Mutating a minibinder against the PhiRv1 phage protein

The surface that this binder covers on the PhiRv1 phage protein, from Microbacteriaceae, is mostly helical, with hydrophobic side chains lying among charged ones. The binder is a 91-residue minibinder. All structures and effects on binding described here come from computation, not from experiment.

Target sequence: MSSSNSPTQAKALSDVMVGVRTGDTQREAKGRRDLAEAKIAAYIERNLAVAPPLTNQQIHRLTALLRTSGGAK

Starting binder sequence: SSPIFLNLVKVVKAQVEMYRETVKSGSPEQRREAISQIKSLLHPFRTILSMMKDLFASMGGVDKELEYVIKELEELIKELEELLKELEEQS

In silico complex, binder last:
């Protein structure tokens, strides 16, 4: 059992195992895709959440840029 | 494809736009902060890109949404590298 499993990873792993057991190649492939996607998402959360990605000042600048961009033709 | 991947592309695009403004008109403090932030982001972004490329290859190279995300992230990482170089030359 992986201690890093989210509910999404657990479901994806189950789809892989059931797909292999039953010969359902489409379920297996979907499970492997979902598992890889979930691992990438977990990596993003784990590694980018610890480094502050934006300061309050940068958030305000982004908001202003988005408003200026939305106001331009 | 995962909405997390598309959302990441949108966030990185917004960050790149903000760093472009810092190159053009940022204070020295803002430039130093941008340098530190870009340096801390490049390794994680390259790792994410590598993982996405492995996934794309395992799918036989035929997922158009994942192909779009990979292409966008490659370009955004290159832009961050160029902005970092410019910021370091200004500092």
């Amino acid at each position: 059992m992986s201690s890093s499993n989210s509910p999404t990873q657990a479901k994806a792993l189950s789809d892989v195992m059931v797909g292999v057991r039953t010969g359902d190649t489409q379920r297996e492939a979907k499970g492997r895709r979902d598992l890889a996607e979930a691992k990438i998402a977990a990596y993003i959360e784990r590694n980018l959440a610890v480094a502050p990605p934006l300061t309050n000042q940068q958030i305000h600048r982004l908001t202003a840029l988005l408003r200026t961009s939305g106001g331009a033709k | 494809s995962s909405p997390i991947f598309l959302n990441l592309v949108k966030v990185v695009k917004a960050q790149v736009e903000m760093y472009r403004e810092t190159v053009k008109s940022g204070s020295p403090e803002q430039r130093r902060e941008a340098i530190s932030q870009i340096k801390s982001l490049l390794h994680p972004f390259r790792t994410i890109l590598s993982m996405m490329k492995d996934l794309f290859a395992s799918m036989g190279g035929v997922d158009k949404e994942l192909e779009y995300v990979i292409k966008e992230l490659e370009e955004l990482i290159k832009e961050l590298e160029e902005l970092l170089k410019e910021l370091e030359e200004q500092s």

At the outset, the binder's first two helices lie against a target helix bearing R33, E37, I40, Y43, I44 and L48, and also reach target Q58 and L62. Each variant is made from the template, meaning the best design so far, and is compared with it. Mutated positions always belong to the binder.

1. The first variant combines F to H at position 5, in helix 1, with M to S at position 51, in helix 2. F5 rests against target E37 and I40, and M51 against target I40 and Y43. Engineered into the template, the mutations are predicted to loosen binding. The variant cannot be placed reliably on the target. Both replacements are more polar, so lost hydrophobic cover for I40 is a plausible cause, though their effects cannot be separated.

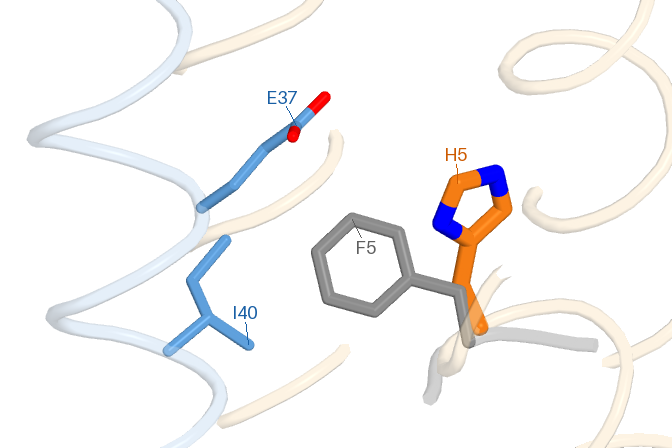
F to H at position 5, overlaid on the template's pose near target E37 and I40, with the old side chain gray, the new one orange and target residues blue. Throughout, dashed lines are the polar contacts of just the one model drawn; the text goes by what most predictions agree on, which may be fewer bonds.

2. This variant changes E to Y at position 21 and L to R at position 55. E21, in helix 1, only grazes target R61, while L55, in helix 2, lies against target R33 and A36. When these are introduced, the modelled complex is weaker, and its arrangement is uncertain. An arginine beside target R33 could bring charge repulsion, but the tyrosine may also contribute.

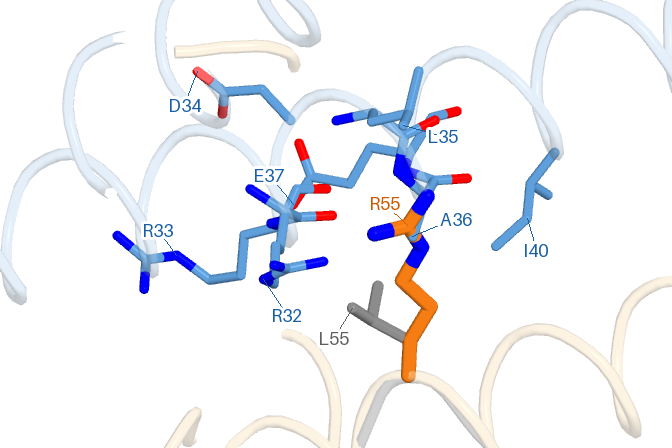
L to R at position 55, overlaid on the template's pose near target R33, A36, E37 and I40.

3. Two helix 2 residues change: L to V at position 41 and M to V at position 51. L41 brushes target L48, and M51 meets target I40 and Y43. The pair appears to compromise predicted binding, and no dependable binding geometry emerges. Valine is hydrophobic but short and less suited to helices, so nonpolar character alone may not be enough at one or both sites.

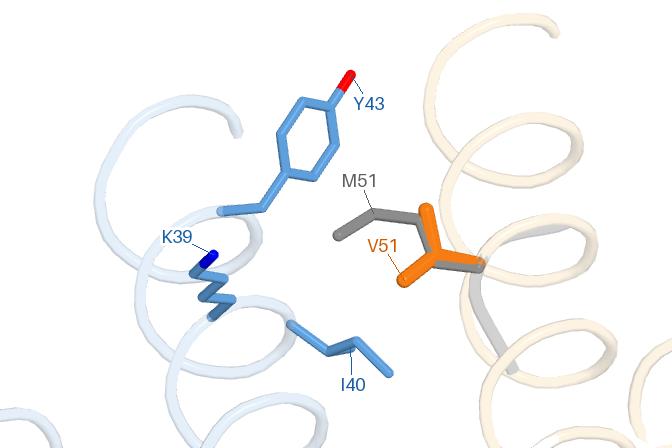
M to V at position 51, overlaid on the template's pose beside target K39, I40 and Y43.

4. The same residues, L41 near target L48 and M51 against target I40 and Y43, now change from L to Q at position 41 and M to E at position 51. These mutations are expected to loosen binding, again leaving the binder's placement unresolved. Burying glutamate against I40 would be costly. Serine, valine and glutamate all lack methionine's long nonpolar reach, although each comes with a second mutation. The starting design remains the template.

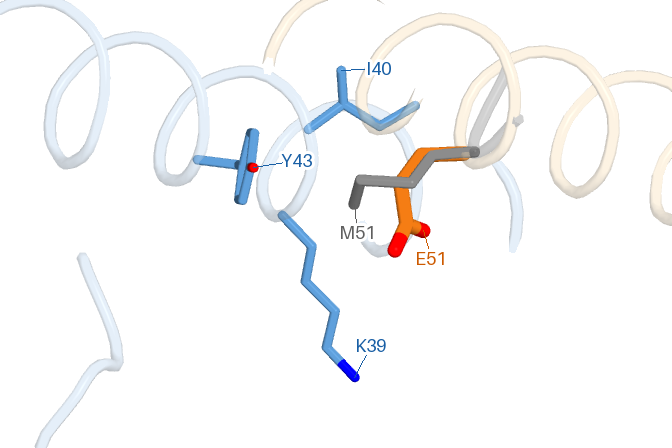
M to E at position 51, overlaid on the template's pose beside target K39, I40 and Y43.

5. Next is Q to E at position 30, where the helix 2 glutamine makes only glancing contact with target Q57 and R61. With this mutation, the computed complex is about as tight as before. E30 has no persistent partner on the target, which suggests that the position is peripheral. The template is unchanged.

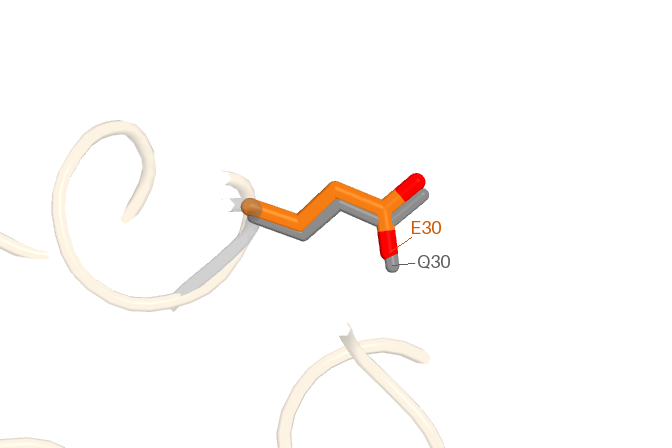
Q to E at position 30, with the old binder overlaid on the new pose and no target residue near enough to draw.

6. This variant changes N to L at position 7, a helix 1 site with no lasting target contact. The mutation appears to boost predicted binding. L7 lightly touches target L48, and binder V11 now settles against that same leucine. Replacing a polar amide with a helix-friendly hydrocarbon probably helps this face of helix 1 seat on the hydrophobic surface. The variant becomes the template.

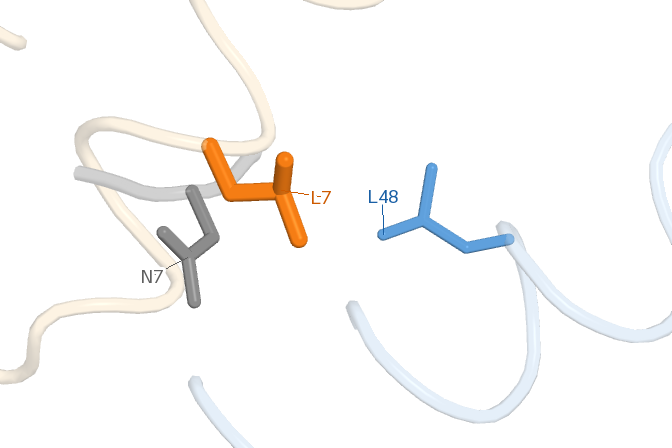
N to L at position 7, beside target L48.

7. In helix 2, P to A at position 44 accompanies I to L at position 48. Binder P44 skims target Y43 and N47, and binder I48 sits against target Y43 and I44. Engineered into the template, the pair is predicted to loosen binding. A44 meets N47, and the new leucine keeps the isoleucine's partners. These contacts do not explain the decline, and neither mutation is kept.

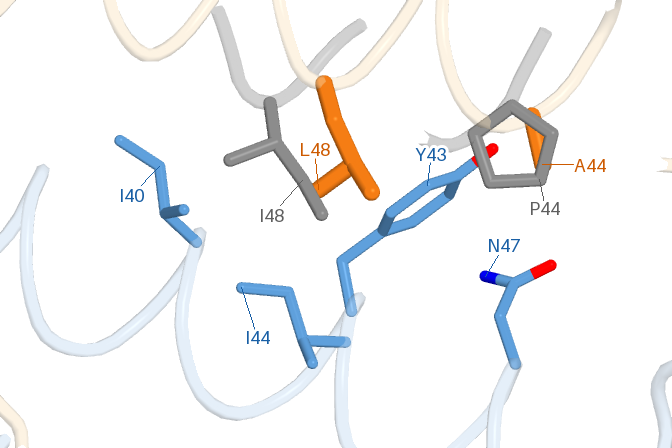
I to L at position 48 and P to A at position 44, with target I40, Y43, I44 and N47.

8. The next mutation is K to Y at position 10, in helix 1, where the lysine touches target G70. When it is introduced, the modelled complex is essentially no different in strength. The tyrosine lies against target L62 and L65. An aromatic ring suits leucines, but it may simply trade one contact for another of similar value. The template keeps K10.

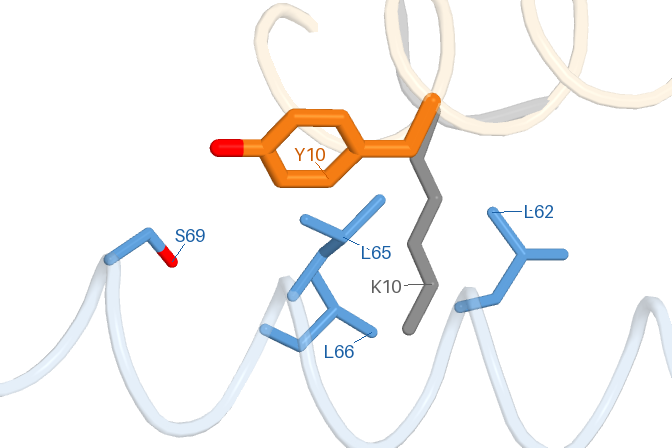
K to Y at position 10, with the old binder overlaid on the new pose near target L62, L65, L66 and S69.

9. This variant pairs E to Y at position 17 with L to E at position 41. E17, in helix 1, has no regular target partner, and L41 in this template contacts target P52. The pair appears to compromise computed binding. Y17 meets target R61, while E41 touches target Y43, forms a salt bridge with R46 and hydrogen-bonds to N47. The binder shifts: its I4 leaves target I44 for E37 and I40, and its S2 loses a backbone hydrogen bond to E37. The new polar contacts probably do not repay the rearrangement, so the variant is dropped.

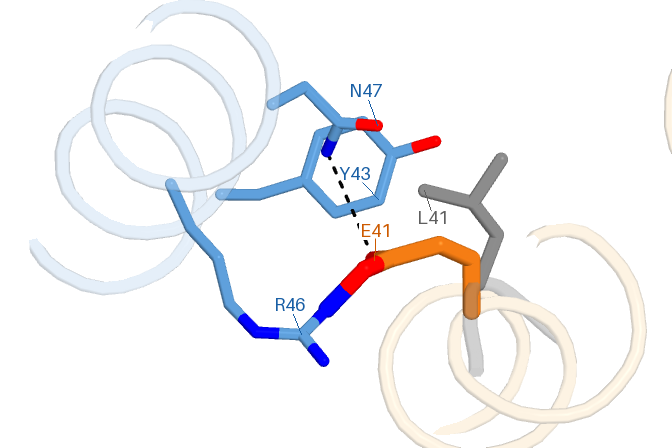
L to E at position 41, with the old binder overlaid on the new pose near target Y43, R46 and N47.

10. Here the mutations are L to I at position 41 and L to M at position 55. L41 contacts target P52, and L55 now covers target R33, E37 and I40. Together they are expected to loosen binding. I41 makes no consistent contact, binder Q37 also loses target P52, and M55 exchanges R33 for A36. Leucine's particular shape may matter at either site, and the template retains both leucines.

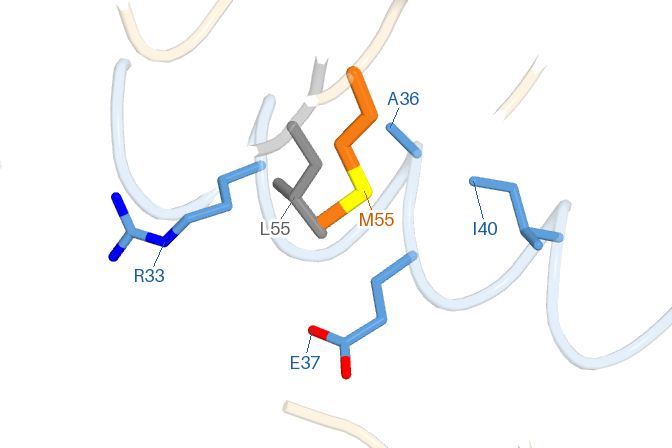
L to M at position 55, among target R33, A36, E37 and I40.

11. This variant changes V to P at position 11, where the helix 1 valine contacts target L48 and L66. With proline introduced, the predicted complex is far weaker. P11 touches target L54 instead, the binder moves, and its S2 and I4 lose target E37 and A41, respectively. Proline cannot donate a backbone hydrogen bond and likely distorts the helix, besides giving up valine's fit. V11 stays.

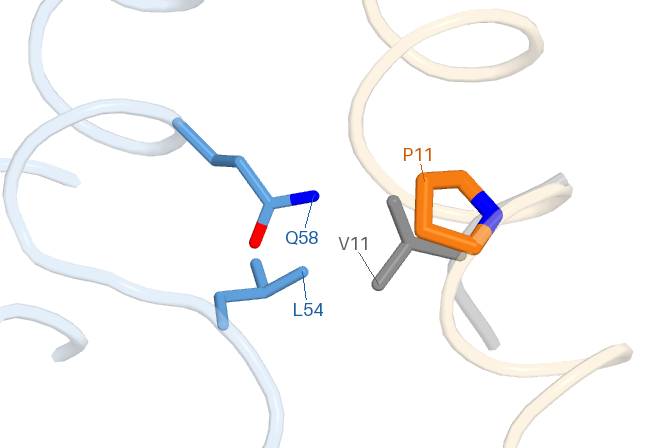
V to P at position 11, with the old binder overlaid on the new pose near target L54 and Q58.

12. M to I at position 18 is combined with S to A at position 58. M18, in helix 1, lies against target Q58, and S58, in helix 2, grazes target R33. The pair appears to boost modelled binding. A58 still just reaches R33, but I18 meets P53 in a target loop. Binder Q15 gains contact with target L54 and a hydrogen bond to the A51 backbone, and binder Y19 hydrogen-bonds to the P52 backbone. Engaging this loop is a likely source of the gain, although alanine may also steady helix 2. Both mutations enter the template.

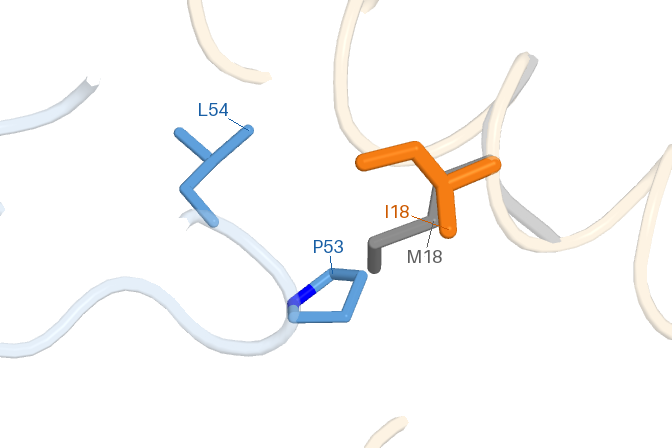
M to I at position 18, with the old binder overlaid on the new pose beside target P53 and L54.

13. The isoleucine against target P53 now changes alone, from I to L at position 18. Engineered into the template, this mutation is predicted to loosen binding. L18 contacts target Q58 and R61, and the recently gained loop contacts of binder Q15 and Y19 disappear. Leucine thus resembles the original methionine, suggesting that isoleucine's branch near the backbone helps seat helix 1 against the loop. I18 is retained.

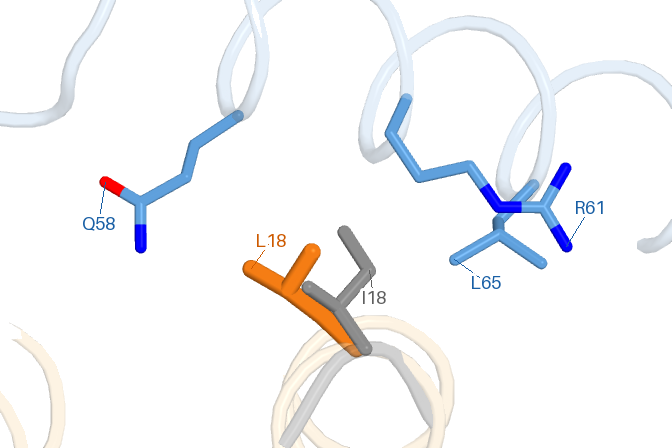
I to L at position 18, with the old binder overlaid on the new pose near target Q58, R61 and L65.

14. Helix 1 receives L to F at position 7 and Y to I at position 19. In this template L7 nestles among target L48, L62 and L66, while Y19 touches target P53 and hydrogen-bonds to the P52 backbone. When both are introduced, the computed complex is much weaker. F7 loses L62, I19 has no lasting contact, binder V11 leaves target L48, and binder Q15 loses its hydrogen bonds to the loop. Isoleucine lacks tyrosine's hydroxyl, and phenylalanine may be too bulky, so either could be responsible.

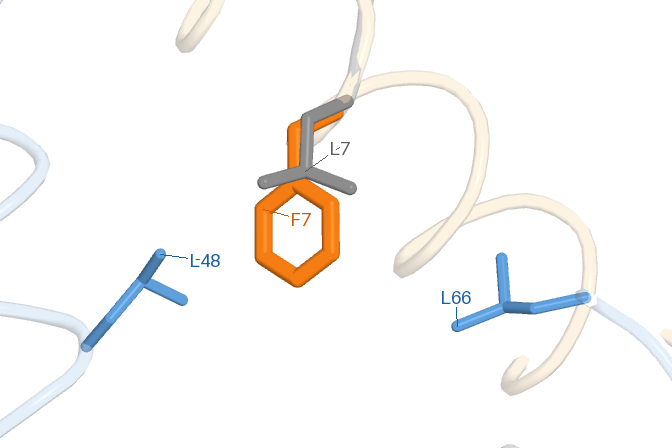
L to F at position 7, with the old binder overlaid on the new pose near target L48 and L66.

15. Also in helix 1, L to V at position 8 joins V to F at position 11. L8 rests on target I44, and V11 on target L48 and L54. The pair appears to compromise predicted binding severely. V8 keeps I44 and F11 keeps only L48, while the binder shifts and its L7 loses target L48 and L62. The large ring may wedge the helix out of place, though the shorter residue at position 8 could share the blame. The template stands.

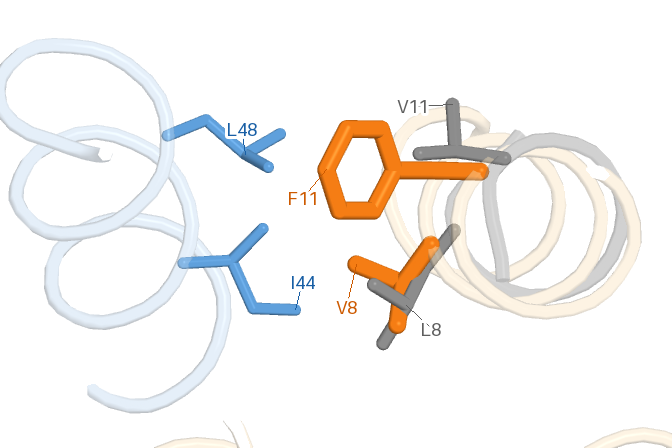
V to F at position 11 and L to V at position 8, with the old binder overlaid on the new pose near target I44 and L48.

16. This variant combines K to Y at position 10 with M to K at position 59. K10 now only brushes target L62, and M59, in helix 2, contacts target R33. These mutations are expected to tighten binding. Y10 and binder L6 both meet target L66, while K59 keeps R33 and adds a salt bridge to target E37. That bridge is an appealing explanation, since tyrosine alone was about neutral earlier, but the template has since changed and both mutations may help. Both are carried forward.

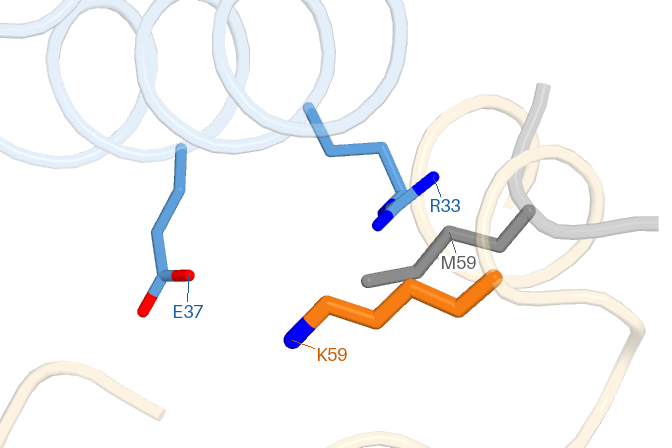
M to K at position 59, beside target R33 and E37.

17. This variant changes F to A at position 5 and P to A at position 44. F5 spans target E37, I40, A41 and I44, whereas binder P44 lightly touches target Y43 and N47. With both introduced, the modelled complex is far weaker, and no trustworthy placement is found. Removing the broad phenyl ring probably uncovers the hydrophobic patch, but A44 also appeared in an earlier weakened variant and may contribute.

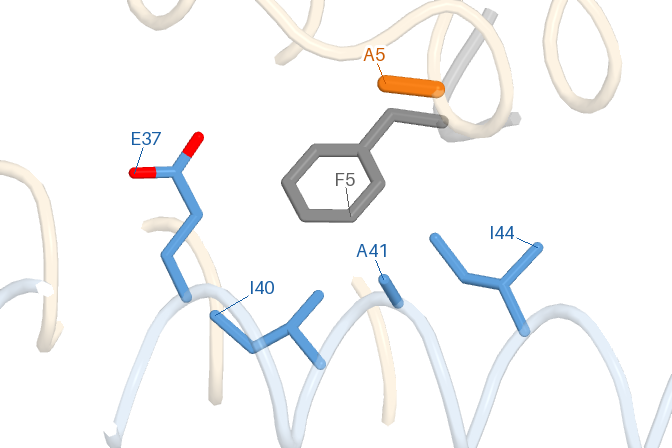
F to A at position 5, near target E37, I40, A41 and I44.

The best design overall is variant 16. It carries L7, Y10, I18, A58 and K59, has a confidently modelled interface, and is predicted to bind far better than the starting design.

Final binder sequence: SSPIFLLLVYVVKAQVEIYRETVKSGSPEQRREAISQIKSLLHPFRTILSMMKDLFAAKGGVDKELEYVIKELEELIKELEELLKELEEQS

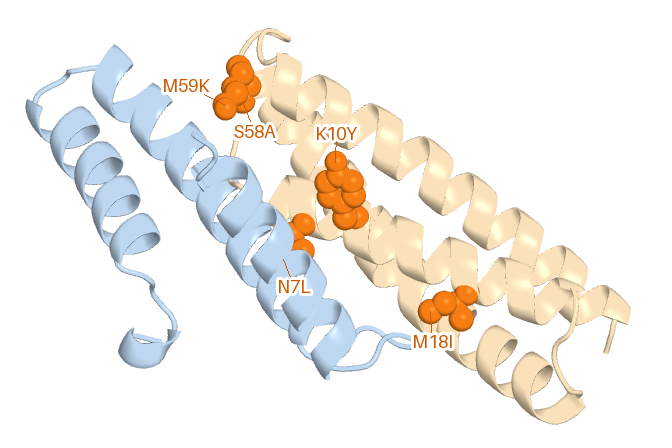
The whole final complex, with the target pale blue, the binder pale orange and side chains that differ from the start as orange spheres.

Against this target, the predictions favor well-fitted hydrophobic cover. Binder I4, F5, L8, I48, M51, M52 and L55 cover the helix face around target I40, Y43 and I44, with an aromatic ring at position 5 and a long nonpolar chain at 51. Leucine at binder position 7 and a compact valine at 11 suit target L48 and the leucines near it. At the target loop, the favored arrangement is isoleucine at binder position 18 against P53, with Q15 and Y19 donating hydrogen bonds to the backbone. At the edges, the predictions favor binder K59 opposite target E37, together with Y10 against target L66.

They disfavor proline at binder position 11 and leucine at 18. On the less direct evidence of paired mutations, they also argue against smaller or polar residues at 5 and 51, phenylalanine at 7 or 11, and replacing Y19, L41, P44 or L55.